# A minibinder against a Bradyrhizobium ester cyclase

This site on an ester cyclase from Bradyrhizobium posed a mixed chemical problem. Aromatic and aliphatic side chains, which favor burial, lay close to arginines and lysines, which need water or polar partners. Every statement about binding here traces back to a computed assessment of a predicted structure; nothing was measured.

Target sequence: MLMTIPKTIDRRPSGADTVTVDEMKRIVSELAAVKSKQDIEAALAIYHPEGVLQSPPMGARSQGADELRRGLEIFFKFAPDYSVQLTGQAADGDTLCSWGTISFTPAYTFRGAKPNGARVTTPVFILFRFKDRKIVWESFHFDLADVAHQAGVPAEAYRRP

Starting binder, 63 residues: MSKMEELEELMEEMDELIKTKDFSPEEIKEYYEIKEKADKFSDDDKEQYINQLSFMLFFIYIF

In silico complex, binder last:
């Protein structure tokens, strides 16, 4: 046995490598706030440099600061008054699931149909993973068909061909 | 920036993304049809295709 037995054992976990659930919730609450102001640089500061943002309903994924910046620019062009209100969260290991609603006035569609100008509100479910107290992975889920319905356009107006 | 300049910037971005991202054959065909006709677009057509290309980028950067 090669283990040395110290006189006192200090087993504090490294704070830099372990995010608590309360810290996860605080980080995500800040992200929701800055995204609701369309503050792209404040949002980017919350993501890990190698962070991934994906939205499976959209078929979309960005990785790294340059792609994340461009993706947020494009998203806020589509949803220039975007807001998110998170009403609950639950953690499982290093994953935080957050849910609530998103609201925005869709500015355009993929195939030229014109949105009716309504501010849509729809449920959102978002998964987060963390590294170095930053968001290293986000999966953003909402019902794009519900957005189309509220905007008065056919569902295919938002569907990837 | 004029609508033509915006359309040109989006097409330049699409040209780079086609080299490295997975587009369907249908998406590539639609893009090249837009690109082929770009100089002939009216202002209303330019706005429509700016929106269509922006949404193609949407599918790439949001995945």
């Amino acid at each position: 046995m090669l283990m040395t037995i110290p006189k006192t054992i200090d087993r504090r976990p490294s704070g830099a490598d372990t995010v608590t659930v309360d810290e996860m919730k605080r980080i995500v609450s800040e992200l929701a706030a800055v995204k609701s102001k369309q503050d792209i640089e404040a949002a980017l500061a919350i993501y890990h440099p190698e962070g991934v943002l994906q939205s499976p309903p959209m078929g979309a994924r960005s990785q790294g600061a340059d792609e994340l910046r461009r993706g947020l620019e494009i998203f806020f062009k589509f949803a220039p008054d975007y807001s998110v209100q998170l009403t609950g969260q639950a953690a499982d290991g290093d994953t935080l699931c957050s849910w609530g609603t998103i609201s925005f006035t869709p500015a355009y569609t993929f195939r030229g149909a014109k949105p009716n100008g309504a501010r849509v509100t729809t449920p959102v479910f978002i998964l987060f993973r963390f590294k170095d107290r930053k968001i290293v992975w986000e999966s953003f889920h909402f019902d794009l068909a519900d957005v189309a319905h509220q905007a008065g356009v056919p569902a295919e107006a938002y569907r990837r061909p | 920036m004029s609508k033509m300049e915006e359309l040109e910037e989006l097409m330049e971005e699409m040209d780079e993304l086609i080299k490295t991202k997975d587009f369907s054959p249908e998406e590539i065909k639609e893009y090249y049809e837009i690109k082929e006709k770009a100089d002939k677009f009216s202002d209303d057509d330019k706005e429509q295709y700016i929106n269509q290309l922006s949404f193609m980028l949407f599918f790439i950067y949001i995945f």

The binder's third helix initially lay against target Ile74, Phe75, Phe78, Tyr108 and Phe110. Glutamates on its first two helices paired with target Arg70, Lys77, Arg111 and Arg160.

## The third helix and its flanks

The first mutant combined F55M with I62Y and ranked better than the start. In the third helix, binder Met55 kept the phenylalanine's aromatic partners and added target Thr109. Binder Ile62 had touched target Ala60 and Arg61, whereas the larger tyrosine also reached Leu53, Gln54, Ser55 and Phe140 and hydrogen-bonded to Glu138. That broader coverage may have helped, although neither replacement was tested alone. Both were carried forward in the running best.

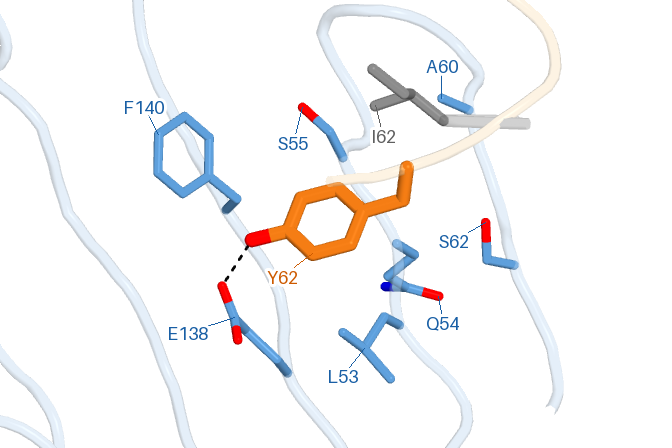
I62Y is shown with the old side chain gray, the new one orange and target residues blue, including Leu53, Glu138 and Phe140. Here and below, any dashes link polar atoms that lie close in one sampled model; the description keeps to bonds found in a majority of the models.

E27Q together with I50Y ranked worse. Binder Glu27, in the second helix, had formed a salt bridge with target Arg160, while binder Ile50 only grazed target Lys77. The mutant could not be placed reliably. Loss of the negative charge was a plausible cause, but the bulkier residue at position 50 could also have contributed.

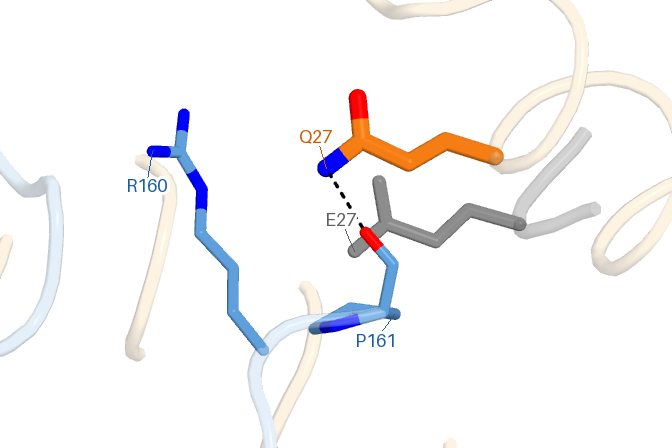
E27Q is shown beside target Arg160 and Pro161.

F58L was predicted to bind better and became part of the running best. Binder Phe58 had rested against target Met58, Ile74, Phe75 and Phe78, and leucine kept all but the methionine. A few contacts elsewhere also disappeared, so added contact did not explain the gain. A smaller hydrophobic side chain may simply have fitted this patch more comfortably.

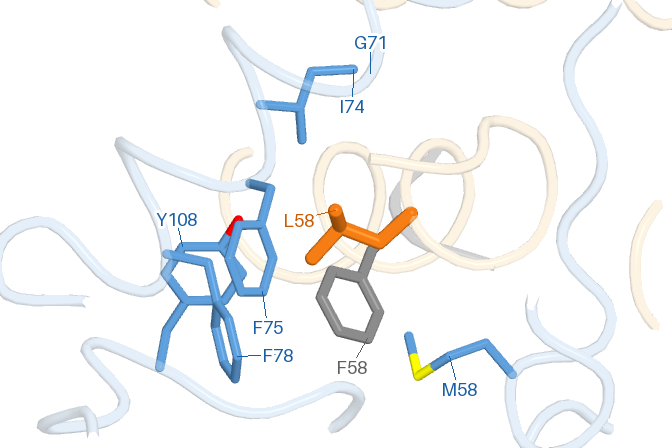
F58L is shown among target Met58, Ile74, Phe75 and Phe78.

Pairing M55L with Y61D gave a mutant that ranked far worse. Binder Leu55 touched target Ile74 and Phe78 but lost Tyr158. Binder Tyr61 had lain along target Glu67, Arg70 and Gly71, whereas aspartate only brushed Gly59, and the binder shifted. A short acid probably made a poor substitute for a ring near a target glutamate, though the two effects were not separated.

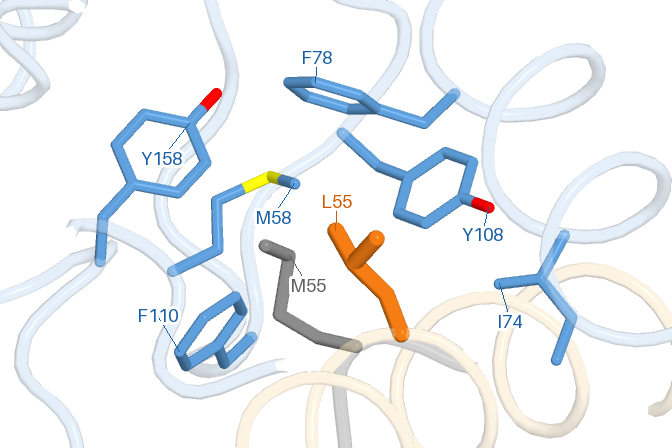
M55L is shown with target Ile74, Phe78, Tyr108, Phe110 and Tyr158.

The combination of F23P and F63A was predicted to be very harmful. Binder Phe23, in a loop, had scarcely reached target Arg160. The binder's terminal Phe63 had nestled against target Leu72, Phe75 and Phe140, with a backbone hydrogen bond to Lys35. No dependable pose emerged; alanine may have given up useful burial, or proline may have distorted the loop.

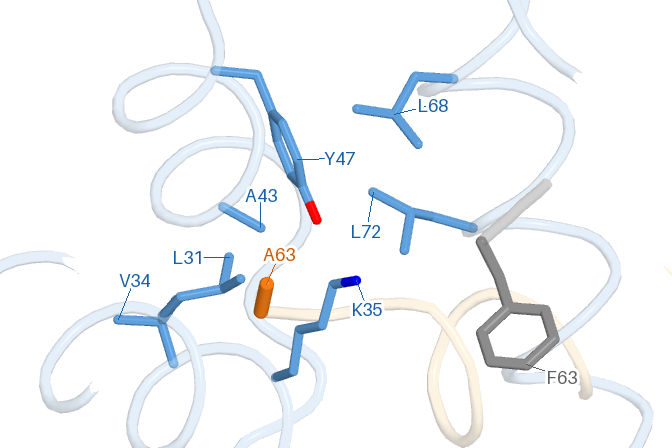
F63A is shown near target Lys35, Leu68 and Leu72, with the mutant laid onto the earlier design's pose.

With N51Y, the binder ranked worse. Both asparagine and tyrosine at this third-helix position touched target Tyr108, so the ring found no new partner. Further along, binder Tyr62 gained target Phe75 but let go of Gln54, Arg61 and Ser62. The local contacts did not explain the decline.

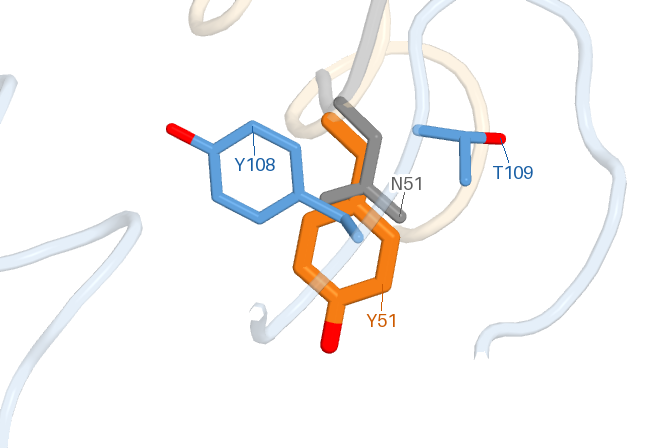
N51Y is shown next to target Tyr108 and Thr109.

## The hydrophobic patch and the charged rim

A mutant carrying E13W and L58E was predicted to bind worse. Binder Glu13, in the first helix, had paired with target Arg70, and tryptophan made no lasting contact. Binder Glu58 kept target Ile74 but exchanged Phe75 and Phe78 for a salt bridge with Lys77, in a different pose. The new ion pair apparently did not repay the combined losses.

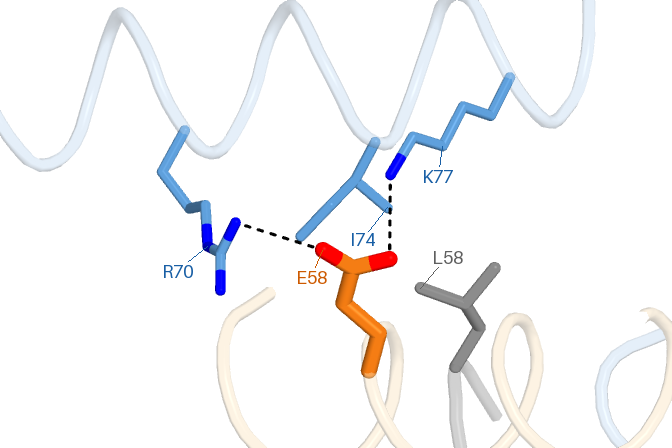
L58E is shown with target Arg70, Ile74 and Lys77, with the old binder laid onto the new pose.

L58R ranked far worse. Binder Leu58 had sat against target Ile74, Phe75 and Phe78, and with arginine there the complex could not be modelled with confidence. Burying a charge among these nonpolar groups, close to target Lys77, would probably be costly. That reading also fitted the glutamate's departure from the phenylalanines.

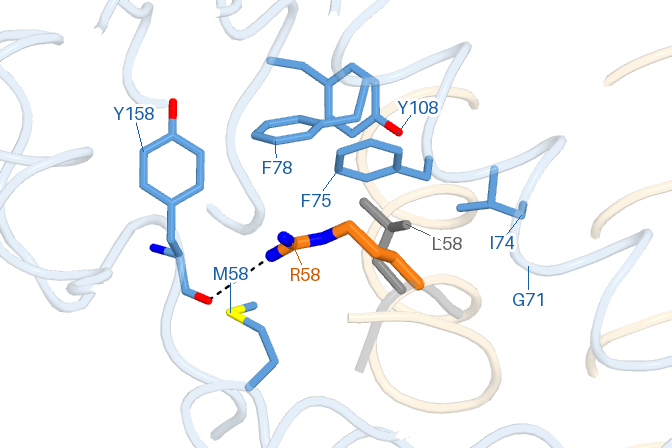
L58R is shown among target Ile74, Phe75, Phe78 and Tyr108.

The single replacement Y61Q was predicted to be very harmful. The binder's tyrosine had covered target Glu67, Arg70 and Gly71, and the mutant's placement was uncertain. A broad ring can lie over the flat surface that glycine leaves on a helix, which neither glutamine nor the earlier aspartate would be expected to do well.

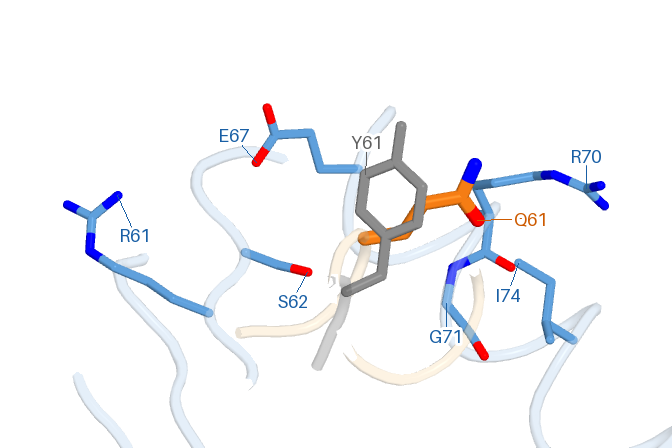
Y61Q is shown near target Glu67, Arg70 and Gly71, with the mutant laid onto the earlier design's pose.

The E27H mutant ranked far worse. Binder Glu27 had touched target Arg160 and Pro161 and paired with the arginine's charge. No trustworthy pose was obtained with histidine. Being mostly neutral, it presumably could not stand in for the carboxylate, in line with the earlier mutant containing E27Q.

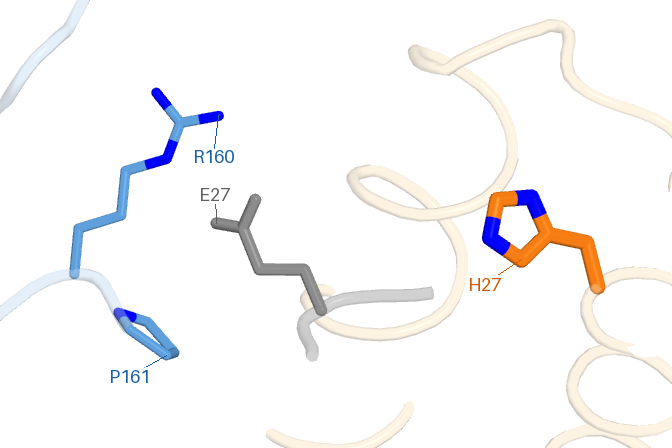
E27H is shown beside target Arg160 and Pro161, with the mutant laid onto the earlier design's pose.

Together, S54L and F59M were predicted to be harmful. In the third helix, binder Leu54 kept the serine's contact with target Tyr108 and added Lys77. Binder Met59 retained most of the phenylalanine's partners, including target Phe110, Tyr158 and Arg160, but lost Arg159. Either a small polar residue at 54 or a rigid ring at 59 may have mattered.

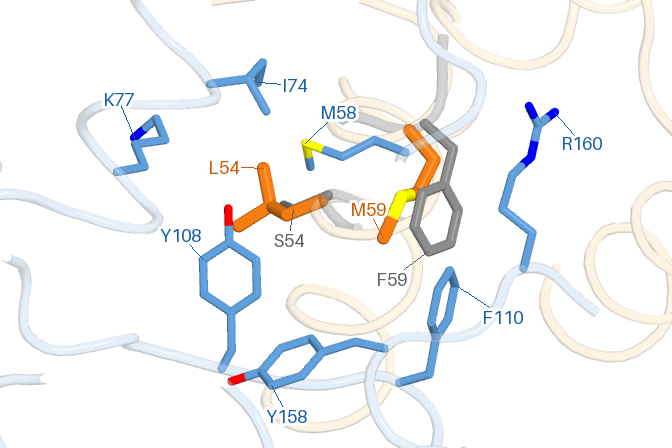
F59M and S54L are shown with target Lys77, Tyr108, Phe110, Tyr158 and Arg160.

With E27V, the design was predicted to bind far worse. Binder Val27 still touched target Pro161, but both the packing and the salt bridge with Arg160 were gone. Glutamine, histidine and valine differ widely in shape, and all lack a negative charge, which pointed to charge as the important property here.

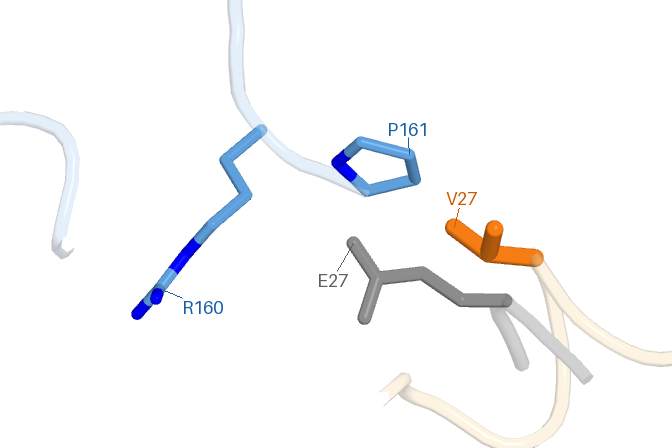
E27V is shown next to target Arg160 and Pro161.

## The binder's C-terminus and outer contacts

F63V was predicted to be harmless, ranking about the same, and was not carried forward. Binder Val63 touched target Leu53 in place of Leu72, Phe75 and Phe140, and the backbone bond to Lys35 disappeared. Gains elsewhere, including a hydrogen bond from binder Ser54 to target Lys77, may have compensated. The terminal ring therefore appeared dispensable.

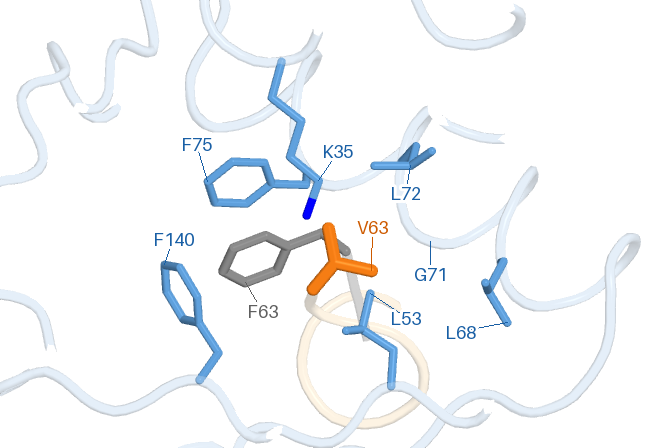
F63V is shown among target Lys35, Leu53, Leu72, Phe75 and Phe140.

E13I combined with F63M ranked worse. Binder Ile13 still leaned on target Arg70 but could not form the glutamate's salt bridge, which binder Glu16 took up instead. Binder Met63 kept target Phe75 and Phe140, added Leu53 and lost Leu72. The tolerance of valine at 63 cast some suspicion on E13I, without isolating it.

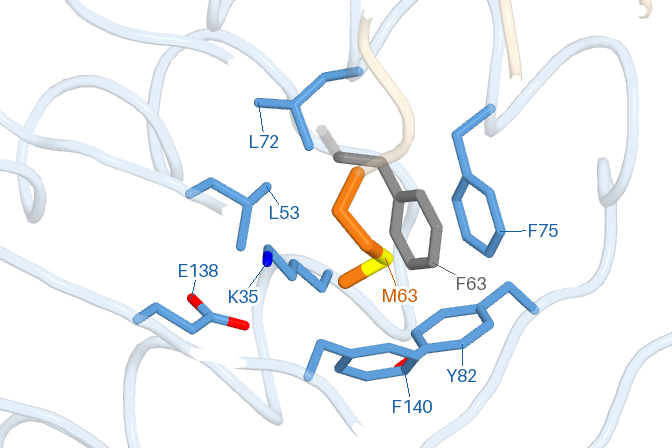
F63M is shown with target Lys35, Leu53, Phe75 and Phe140.

The mutant with E30K and I60M was predicted to bind far worse. Binder Glu30, in the second helix, had formed a salt bridge with target Arg111, whereas lysine only skimmed Phe110. Binder residue 60 kept its main-chain hydrogen bond to target Arg61 with either side chain. Charge reversal beside an arginine seemed the likelier cause, though it was not tested alone.

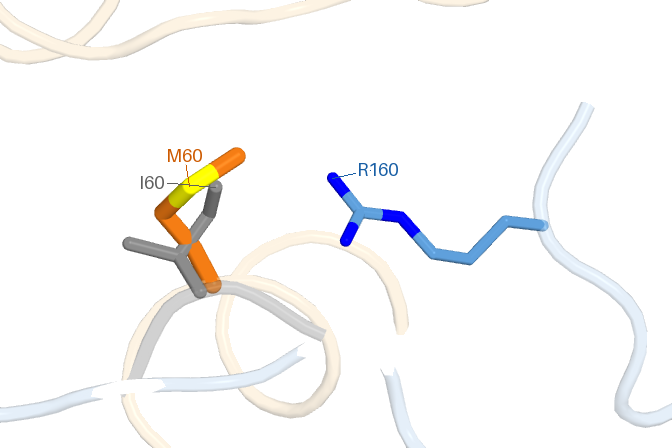
I60M is shown near target Arg160.

E6M was predicted to be helpful and joined the running best. Binder Glu6, in the first helix, had paired with target Lys77, while methionine had no persistent target partner. Binder Ser54 now hydrogen-bonded to that lysine and touched target Ile74, and binder Met55 regained target Phe78. Releasing the lysine may have let the third helix settle, but the same hydrogen bond had appeared in poorer mutants, so it was not a sufficient explanation.

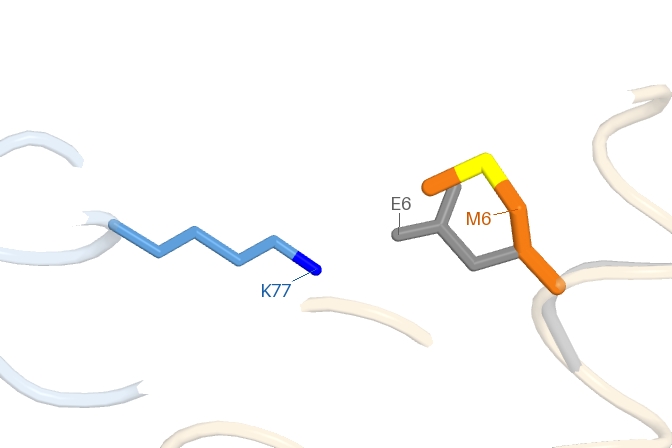
E6M is shown beside target Lys77.

Against this updated running best, Q48I ranked far worse. Both side chains at this third-helix position touched target Gly112. Elsewhere, binder Ser54 lost target Ile74 and Lys77, and binder Tyr62 lost target Phe140. A branched, nonpolar residue beside the target loop may have disturbed the helix's seating, although the local contact gave no clear reason.

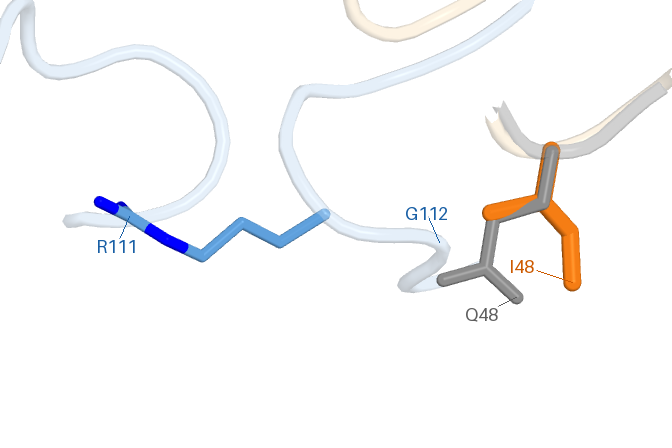
Q48I is shown next to target Arg111 and Gly112.

## The interface as a whole

The best design overall carried E6M, F55M, F58L and I62Y. It ranked far better than the start, and its interface was predicted with confidence.

Final binder sequence: MSKMEMLEELMEEMDELIKTKDFSPEEIKEYYEIKEKADKFSDDDKEQYINQLSMMLLFIYYF

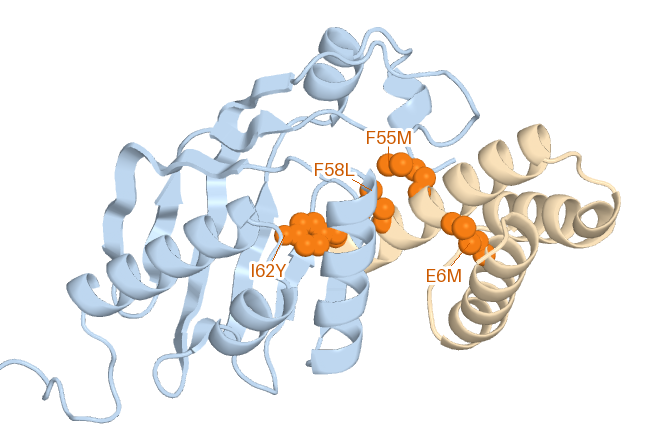
The whole final complex is shown with the target pale blue, the binder pale orange and the side chains that differ from the start as orange spheres.

The predictions favored a largely hydrophobic third helix at the center of the interface. Binder Met55 and Phe59 lay against target Phe110 and Tyr158, and binder Leu58 covered target Ile74, Phe75 and Phe78, where a medium-sized nonpolar side chain ranked best. Tyrosine was preferred at binder position 61. Binder Tyr62, introduced together with Met55, ended up among target Leu53, Leu72, Phe75 and Phe140, hydrogen-bonded to Lys35. Binder position 63 accepted phenylalanine or valine.

Around that center, the predictions favored acids facing the target's arginines, most clearly binder Glu27 opposite Arg160. Paired replacements suggested the same for binder Glu30 and Glu13, opposite target Arg111 and Arg70, whereas binder position 6 did better with methionine than with its salt bridge. The predictions argued against a charge at binder position 58, loss of the acid at 27 or the ring at 61, and exchanging the binder's polar Gln48 for isoleucine or Asn51 for tyrosine.